How can a small helical protein grip a sheet where greasy patches lie among charged side chains? Covering the hydrophobic surface is generally favorable, but polar groups that lose their water need new partners. This is the problem posed by a DUF3261 domain-containing protein from Solimonas. All structures and outcomes here are computed, and none is measured in an experiment.

The target sequence, possibly one domain of the protein: MTSCHGMARTGRRAGRQNISNSQQPSEFVFNFRSSSCIAPIAAALLLAACANGPAARPATGAATTLPLLPPASLGAPLQAQQILHAAYGSDEATLQCVVETDATLLSIVCLTALGQRVFTLTYDGHELKALRAPFAPGSIDPQRIVADLQLAYWPLAALQPAWQGAGYGVSEPRPGLRRVVRDGRLFAEVHSAAPALSNGHGAAWSARVWLVNFAYGYALDIETQVAAE

The starting design, an 88-residue minibinder: MKYSGDWLSNAIELLIEILKEMAEESGSKKLEKLFKKYTKKLEKLLEKVEEDEENEEEYADEVFELLKEYLKDEKKIEKEEEEEEEEE

Structure prediction before any mutation:
């Protein structure tokens, strides 16, 4: 499992487009024998390892498939291009993705910086279909890709019931911050340069967005260009 | 316009808060040192951001580079601790 990557991407590409961001997670069940119980970071700890072994560690505790929302719950159709810089452990990747979504279908196609198709996926609210290139990292999980996209950009009112049903709390403690917890432990955060997550809307697509998943130990830096309307 | 510095400062402050909590609750000396190391790096960068609101994108790039370094170092420590436990 793994770690995926080894990219020497160092500088940033973007020039200018600017493509074109309390409670207390202190309550945790301690089995510090499993090394670095903190991994909750670290939940990862439990299994970043998760690594470990081909099997899904998350399947043990989380057992949860991350929730996916109907495409219509975004509230309006959208077409956009994204540049994603992903970091996971010592691995990193840059992807160029096209996102198209309307009331019935969400479609995502991602390419390498050289234009090679890495994966395609579609989700119609019931069935998630994905095709991966043979060279695509095995760590690419279509369910998580859609869940991350929706966590960043879908309305809070749509997310909260679905995520609660899967055992996660989603909140917006401060403007530009969306936070996810499970069992009192920090799972992920979305930071957005847009001024308003405050009204329950997701990040503005044109704003720079960071998603940090503390449980799985990865981060995304997302810059989006929305198609002209 | 000073608006743009607010989101980045807030994001850095939140990351610092998280790292400090992790350091207080860590059961691993190596991880505790890691959390404190990146807390200090982020604090220095926060000072720069608060003093210079015109270079937000360059500073945001620096923050993300620190996140990448953090994830890399954290993963290395996890592997080292797993190997030590298996050798016992």
């Amino acid at each position: 499992m793994t770690s995926c990557h080894g990219m020497a991407r160092t500088g940033r590409r973007a020039g200018r487009q600017n493509i074109s961001n309390s409670q207390q997670p202190s309550e945790f069940v301690f089995n510090f024998r499993s090394s670095s119980c903190i991994a909750p970071i670290a939940a990862a700890l439990l299994l970043a390892a998760c690594a470990n072994g081909p099997a899904a560690r998350p399947a043990t505790g989380a057992a949860t498939t991350l929730p996916l929302l109907p495409p219509a719950s975004l509230g309006a159709p959208l077409q956009a291009q994204q540049i994603l810089h992903a970091a996971y452990g010592s691995d990193e990747a840059t992807l160029q993705c096209v996102v198209e979504t309307d009331a019935t279908l969400l479609s995502i196609v991602c390419l390498t910086a050289l234009g090679q198709r890495v994966f395609t996926l579609t989700y119609d609210g019931h069935e998630l279909k994905a095709l991966r290139a043979p060279f695509a990292p095995g760590s690419i999980d279509p369910q998580r890709i859609v869940a991350d996209l929706q966590l960043a950009y879908w309305p809070l009112a749509a997310l909260q019931p679905a995520w609660q049903g899967a055992g996660y709390g989603v909140s917006e403690p401060r403007p530009g911050l969306r936070r996810v917890v499970r069992d009192g432990r920090l799972f992920a955060e979305v930071h957005s340069a847009a001024p308003a997550l405050s009204n329950g809307h997701g990040a503005a697509w044109s704003a720079r967005v960071w998603l940090v998943n503390f449980a799985y130990g990865y981060a995304l830096d997302i810059e989006t260009q929305v198609a002209a309307e | 316009m000073k608006y743009s510095g607010d989101w980045l400062s807030n994001a850095i402050e939140l990351l610092i808060e998280i790292l400090k909590e992790m350091a207080e609750e860590s059961g691993s000396k190596k991880l505790e040192k890691l959390f404190k190391k990146y807390t200090k790096k982020l604090e220095k960068l926060l000072e720069k951001v608060e003093e210079d609101e015109e270079n937000e994108e360059e500073y945001a790039d620096e923050v993300f580079e620190l996140l990448k370094e953090y994830l890399k170092d954290e993963k290395k420590i996890e592997k080292e601790e797993e190997e030590e436990e298996e050798e016992e």

Binder helix 1 lies against target H191, W210 and F214, while helix 3 runs from target R208 and W210 across A219 and A87. The starting design is the first lead, and each candidate is made from the current lead. Edits always refer to binder residues.

What does N10W do, given that binder N10 only grazes target R174?

Prediction: The edit is expected to hurt. The tryptophan rests against target R174, but the binder shifts and its L14 loses that same arginine. The ring may simply displace an existing contact.

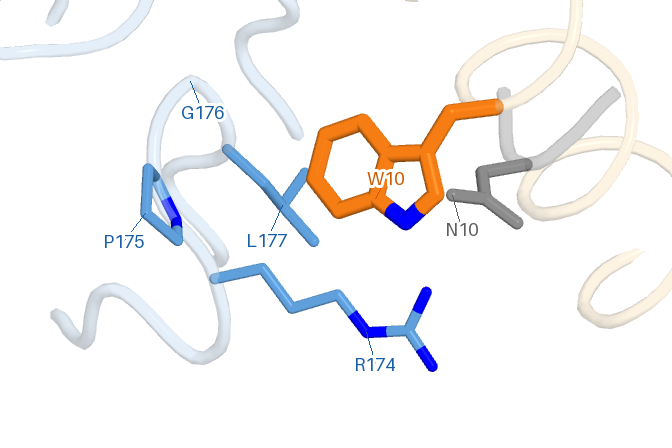
N10W beside target R174 and L177, with the old side chain gray, the new one orange and target residues blue. The close-ups each come from a single predicted structure, whose polar contacts are dashed; the text counts only contacts that most of the models share.

Binder E57 brushes target R208, and binder F64 lies against target H85, W210 and A219 to D221. How does E57H with F64Y fare?

Prediction: The pair is predicted to be very harmful. No reliable pose emerges, so there are no new contacts to read. Burying a hydroxyl could be costly, but the two edits cannot be separated.

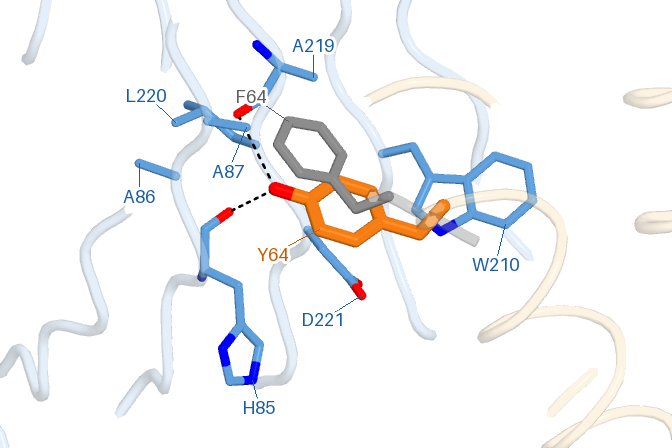
F64Y among target H85, W210 and A219.

What if F64Y comes with W7L and V63M? All three original residues touch target W210, and W7 also meets target S192 and A193.

Prediction: Predicted affinity falls sharply. The binder sits differently, with L7 on target F214, M63 faintly touching that area, and Y64 over by target R174, L177 and H191. Changing three neighbors of target W210 at once probably removes an anchor.

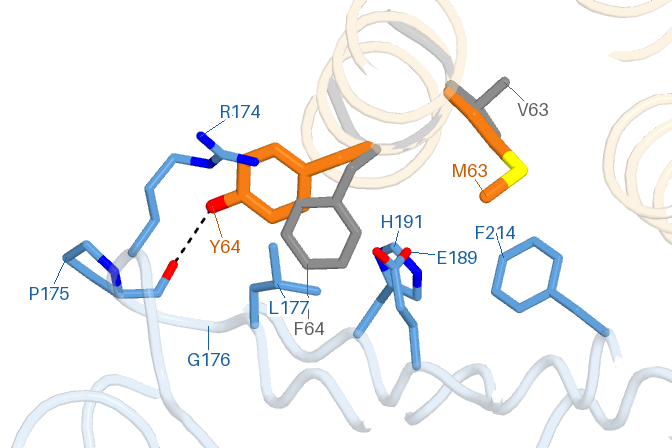
F64Y and V63M with target R174, L177, H191 and F214.

Binder E25 lightly touches target F30 and I38, while binder Y70 has no lasting target contact. What follows from E25Y with Y70N?

Prediction: This candidate is expected to hurt badly. The pose changes, and neither new residue holds on to the target. Contacts offer no explanation, though Y70 might support the binder's own fold.

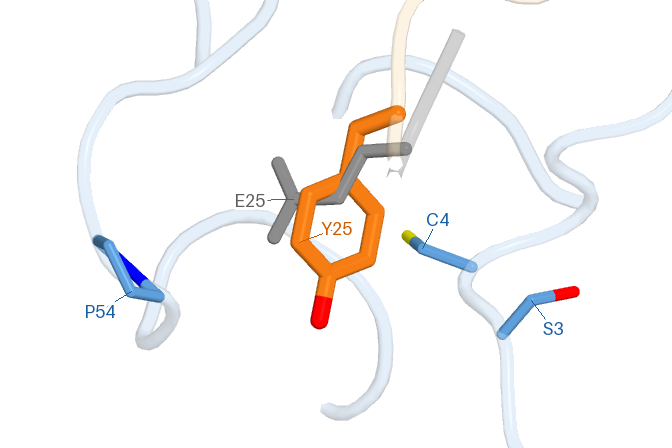
E25Y with target S3, C4 and P54.

What about F64W alone, which enlarges the ring lying on target H85, W210 and A219 to D221?

Prediction: Predicted affinity rises, and this candidate becomes the current lead. W64 gives up target W210, reaches target A87 and keeps its other partners. In the adjusted pose, binder L67 meets target V212 and binder K68 lies against target E92. The broader indole seems to span these strands better.

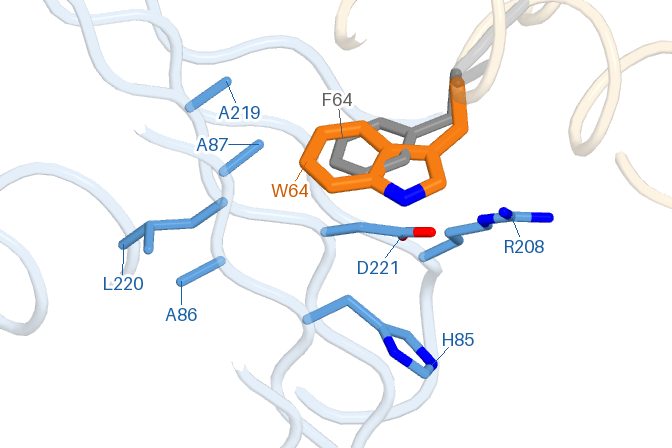
F64W among target H85, A87, A219 and D221.

Binder E13, E21 and E85 make no regular contact with the target. Do E13L, E21R and E85K matter?

Prediction: Together they are predicted to be very harmful. The binder takes another pose, although the new residues also lack steady partners. Contacts do not explain this; replacing three acids and adding two bases may upset the charge balance near a site bearing several arginines.

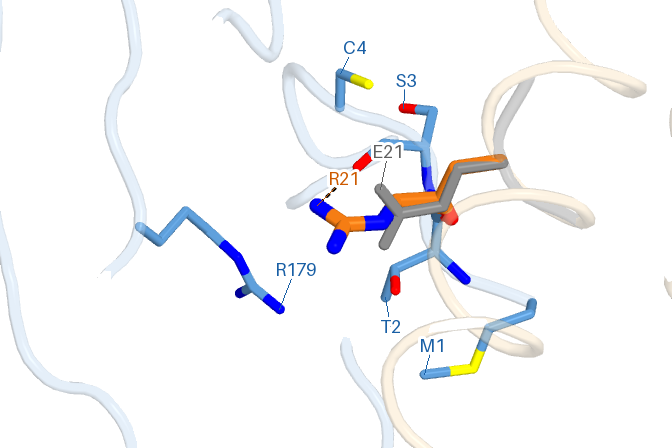
E21R with target R179 and M1 to C4.

Binder L71 nestles against target A87, G217, Y218 and A219, whereas binder E13 and E25 have no steady partner in the current lead. What comes of E13I, E25Y and L71R?

Prediction: Predicted affinity falls steeply, and the binder has no dependable placement. A charged arginine plausibly suits the leucine's nonpolar patch poorly, though the other edits may contribute.

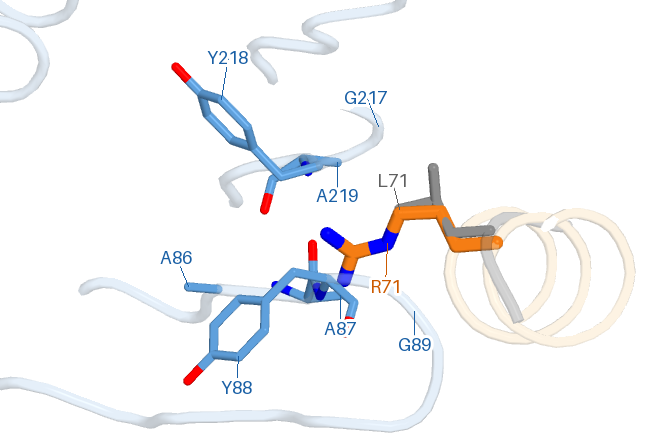
L71R with target A87, G217, Y218 and A219.

Neither D6, in a binder loop, nor F35, in binder helix 2, engages the target. How do D6G and F35Y turn out?

Prediction: They are expected to hurt. Both stay off the interface, but the binder shifts, gaining some contacts while its A60 leaves target W210 and its L71 leaves target A87. Any effect is probably indirect, through loop flexibility or internal packing.

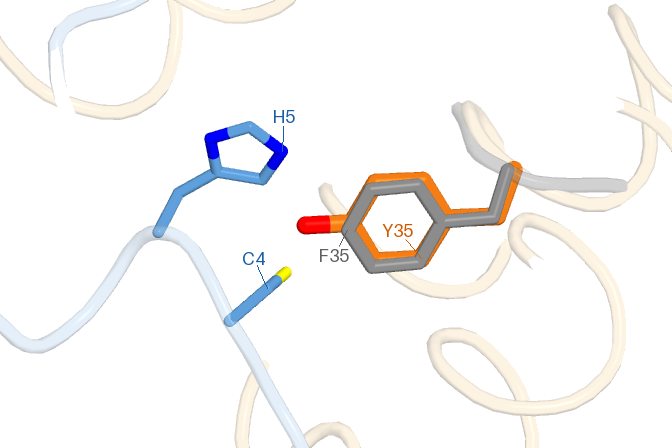
F35Y with target C4 and H5.

Binder W64 covers target H85, A87 and A219 to D221, and binder L67 touches target V212. What happens with W64Y and L67I, plus D6Q off the interface?

Prediction: The set is predicted to be harmful. Y64 hydrogen bonds to the backbone of target H85, A219 and D221 but loses A87, while I67 touches target W210 and V212. The new hydrogen bonds may not repay the loss of water and of the larger ring, although no edit is isolated.

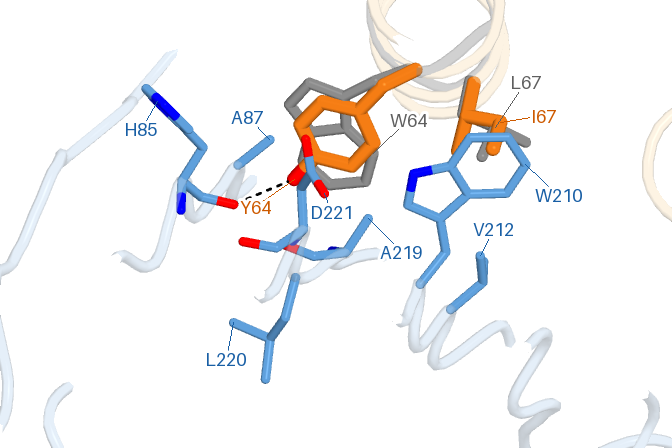
W64Y and L67I with target H85, V212, A219 and D221.

Suppose D6G, away from the target, accompanies W64F, which restores the original ring over target H85 and A219. What then?

Prediction: Predicted affinity falls. F64 regains target W210 and loses A87, and binder D61 again sits near the like-charged target D221. This fits a preference for tryptophan at position 64, though D6G may share the blame.

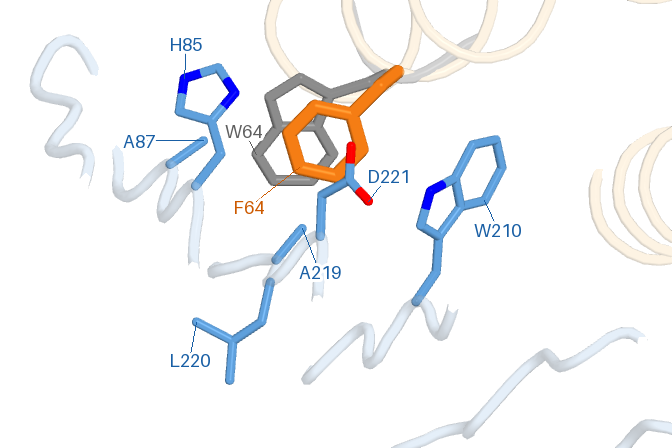
W64F among target H85, A87, W210 and D221.

Binder L8 and V63 both lean on target W210. What is the effect of L8A with V63M?

Prediction: The pair is expected to hurt greatly. M63 still touches target W210, and binder W64 now does too, but A8 falls out of contact. Lost leucine packing is a likely cause, and crowding by methionine is another possibility.

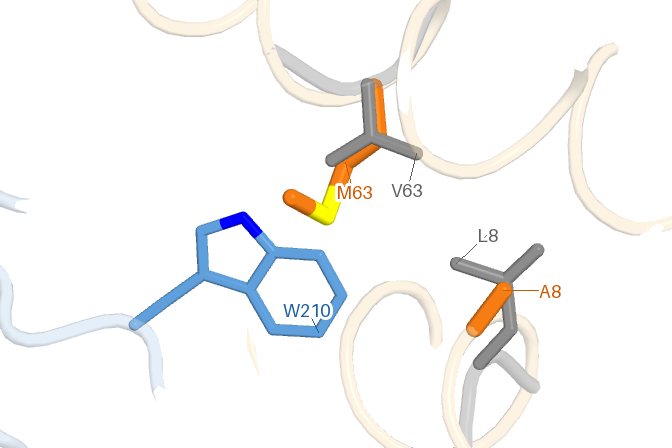
V63M and L8A around target W210.

In the current lead, N10 has no steady partner and V63 rests on target W210. How does N10F with V63G compare?

Prediction: This candidate is predicted to be harmful. F10 gains target R174 and L177, but G63 hardly reaches target W210, and binder L14, A60 and L67 lose contacts. Glycine removes packing surface and tends to weaken helices, while the ring at position 10 may again displace binder L14 from target R174.

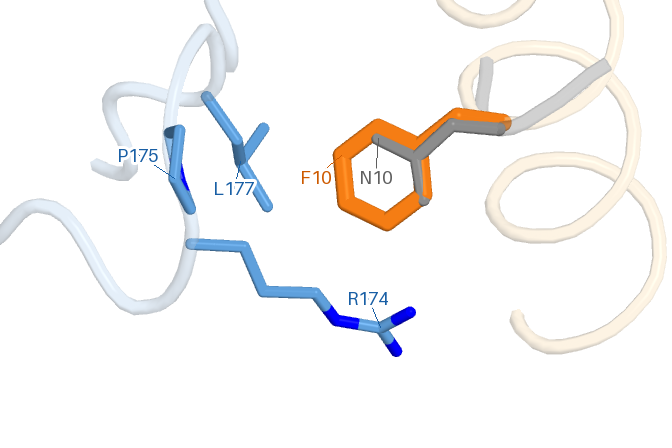
N10F beside target R174, P175 and L177.

Binder D61 forms a salt bridge with target R208, binder L71 covers the patch around target G217, and binder E21 is free of the target. What do E21Y, D61Y and L71Y bring?

Prediction: Predicted affinity falls a long way, with no trustworthy pose. Tyrosine may be too bulky at position 61 or 71, but there are no contacts to settle the matter.

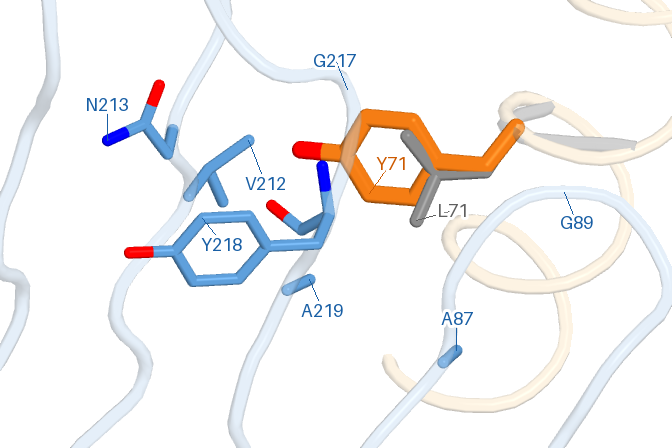
L71Y with target A87, G217 and A219.

Binder W7 lies against target S192, A193 and W210 and, in the current lead, hydrogen bonds to the S192 backbone. What does W7F change?

Prediction: The edit is expected to hurt. F7 keeps those neighbors and adds target H191, but its ring cannot donate a hydrogen bond. Farther off, binder D61 loses its salt bridge and binder L71 loses target A87 and A219. The indole probably helps hold the whole binder in register.

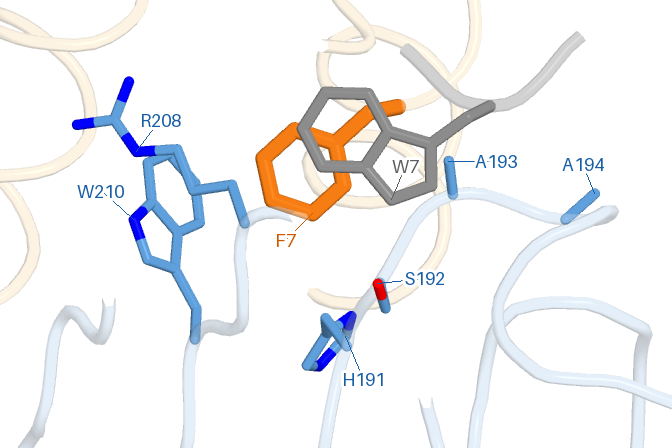
W7F among target H191, S192, A193 and W210.

Binder L15 touches target H191, binder K68 pairs with target E92, and binder L71 sits by target G217. Where do L15K, K68T and L71P lead?

Prediction: They are predicted to be very harmful, and no clear pose is found. Each is suspect: lysine puts charge at a packing position, threonine cannot form the salt bridge, and proline disrupts helices.

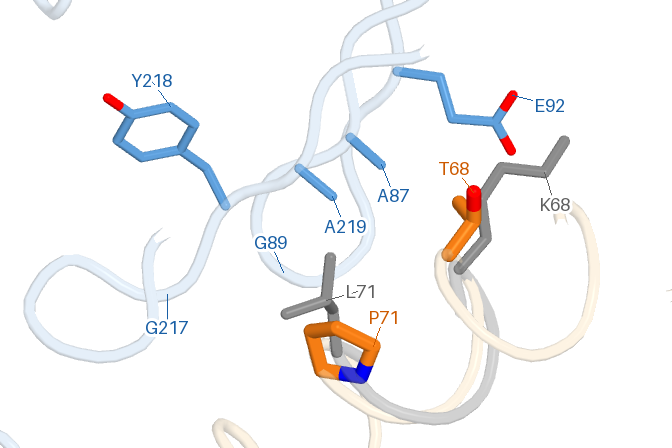
L71P and K68T with target A87, E92 and G217.

What about D61N, K75H and E78M? Binder D61 pairs with target R208, binder K75 touches target G89, and binder E78 has no regular partner.

Prediction: The set is predicted to be helpful, and all three edits join F64W in the current lead. N61 hydrogen bonds to target R208, H75 stays on target G89, and M78 finds no steady contact. A neutral amide may suit a spot near both target R208 and D221, but no single edit can take the credit.

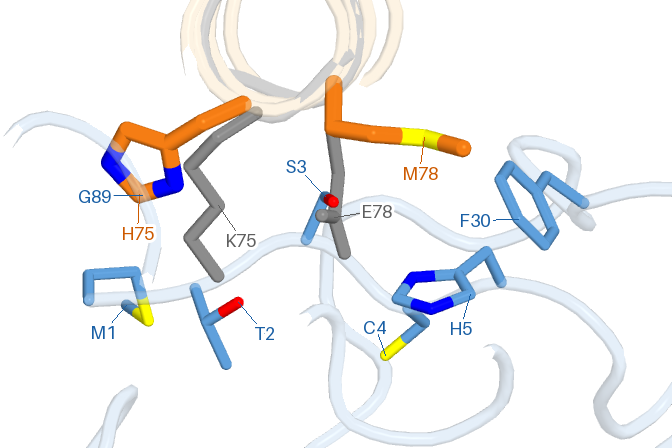
E78M and K75H with target H5, F30 and G89.

Binder L14 lies against target R174, L177 and H191, while binder M22 now only skims target F214. How does L14D with M22F fare?

Prediction: Predicted affinity rises, and both edits enter the current lead. D14 forms salt bridges with target R174 and R179 and a hydrogen bond to H191, despite the nearby acid, target E189. F22 settles against target G53, P54 and F214. Charge pairing and added aromatic packing are both plausible causes, and their shares are unknown.

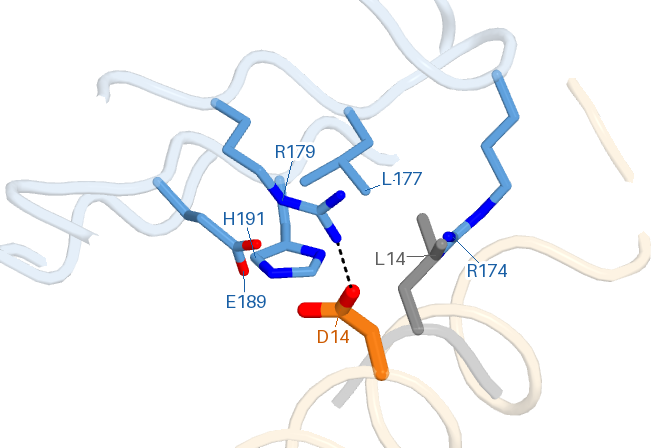
L14D among target R174, R179, E189 and H191.

Binder M78 makes only glancing contact with target R9. Does M78L make a difference?

Prediction: The edit is predicted to be harmless but brings no clear gain, so the current lead stays. L78 merely brushes target R57, which suggests that neither side chain contributes much at this edge.

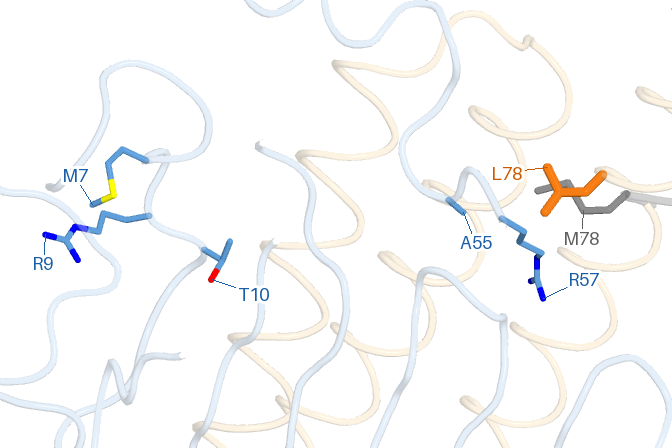
M78L with target R9 and R57.

The best design overall carries L14D, M22F, D61N, F64W, K75H and E78M. Its predicted binding is far better than that of the starting design, and its interface is modelled with confidence.

Its sequence: MKYSGDWLSNAIEDLIEILKEFAEESGSKKLEKLFKKYTKKLEKLLEKVEEDEENEEEYANEVWELLKEYLKDEHKIMKEEEEEEEEE

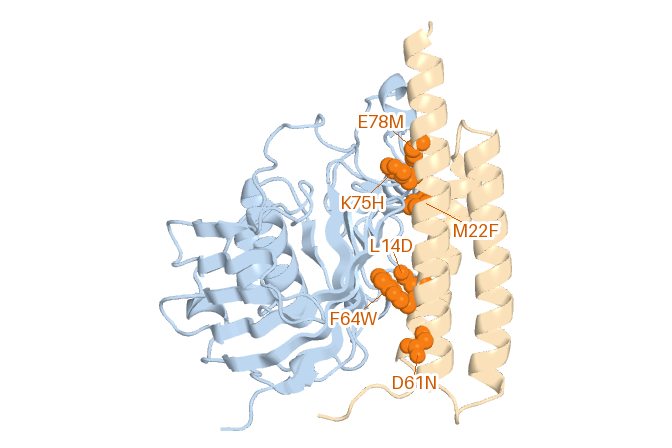
The final complex, with the target pale blue, the binder pale orange and side chains that differ from the start as orange spheres.

The predictions favor a hydrophobic core matched to the target's strands. The clearest preferences, each tested alone, are tryptophan over phenylalanine at binder position 64, across target H85, A87 and A219, and at binder position 7, beside target S192 and W210. Combined edits also support keeping binder L8 and V63 on target W210, and binder L71 on target G217 to A219.

Around that core, the favored design offers aspartate at position 14 to target R174 and R179, asparagine at 61 to target R208, lysine at 68 to target E92, and phenylalanine at 22 to target P54 and F214, though none of these is tested alone. The predictions disfavor candidates with an aromatic ring at binder position 10, tyrosine at 64, smaller side chains around target W210, or arginine, tyrosine or proline at binder position 71. They also favor caution away from the interface, where changes to the binder's charge or possible internal packing can accompany a different pose.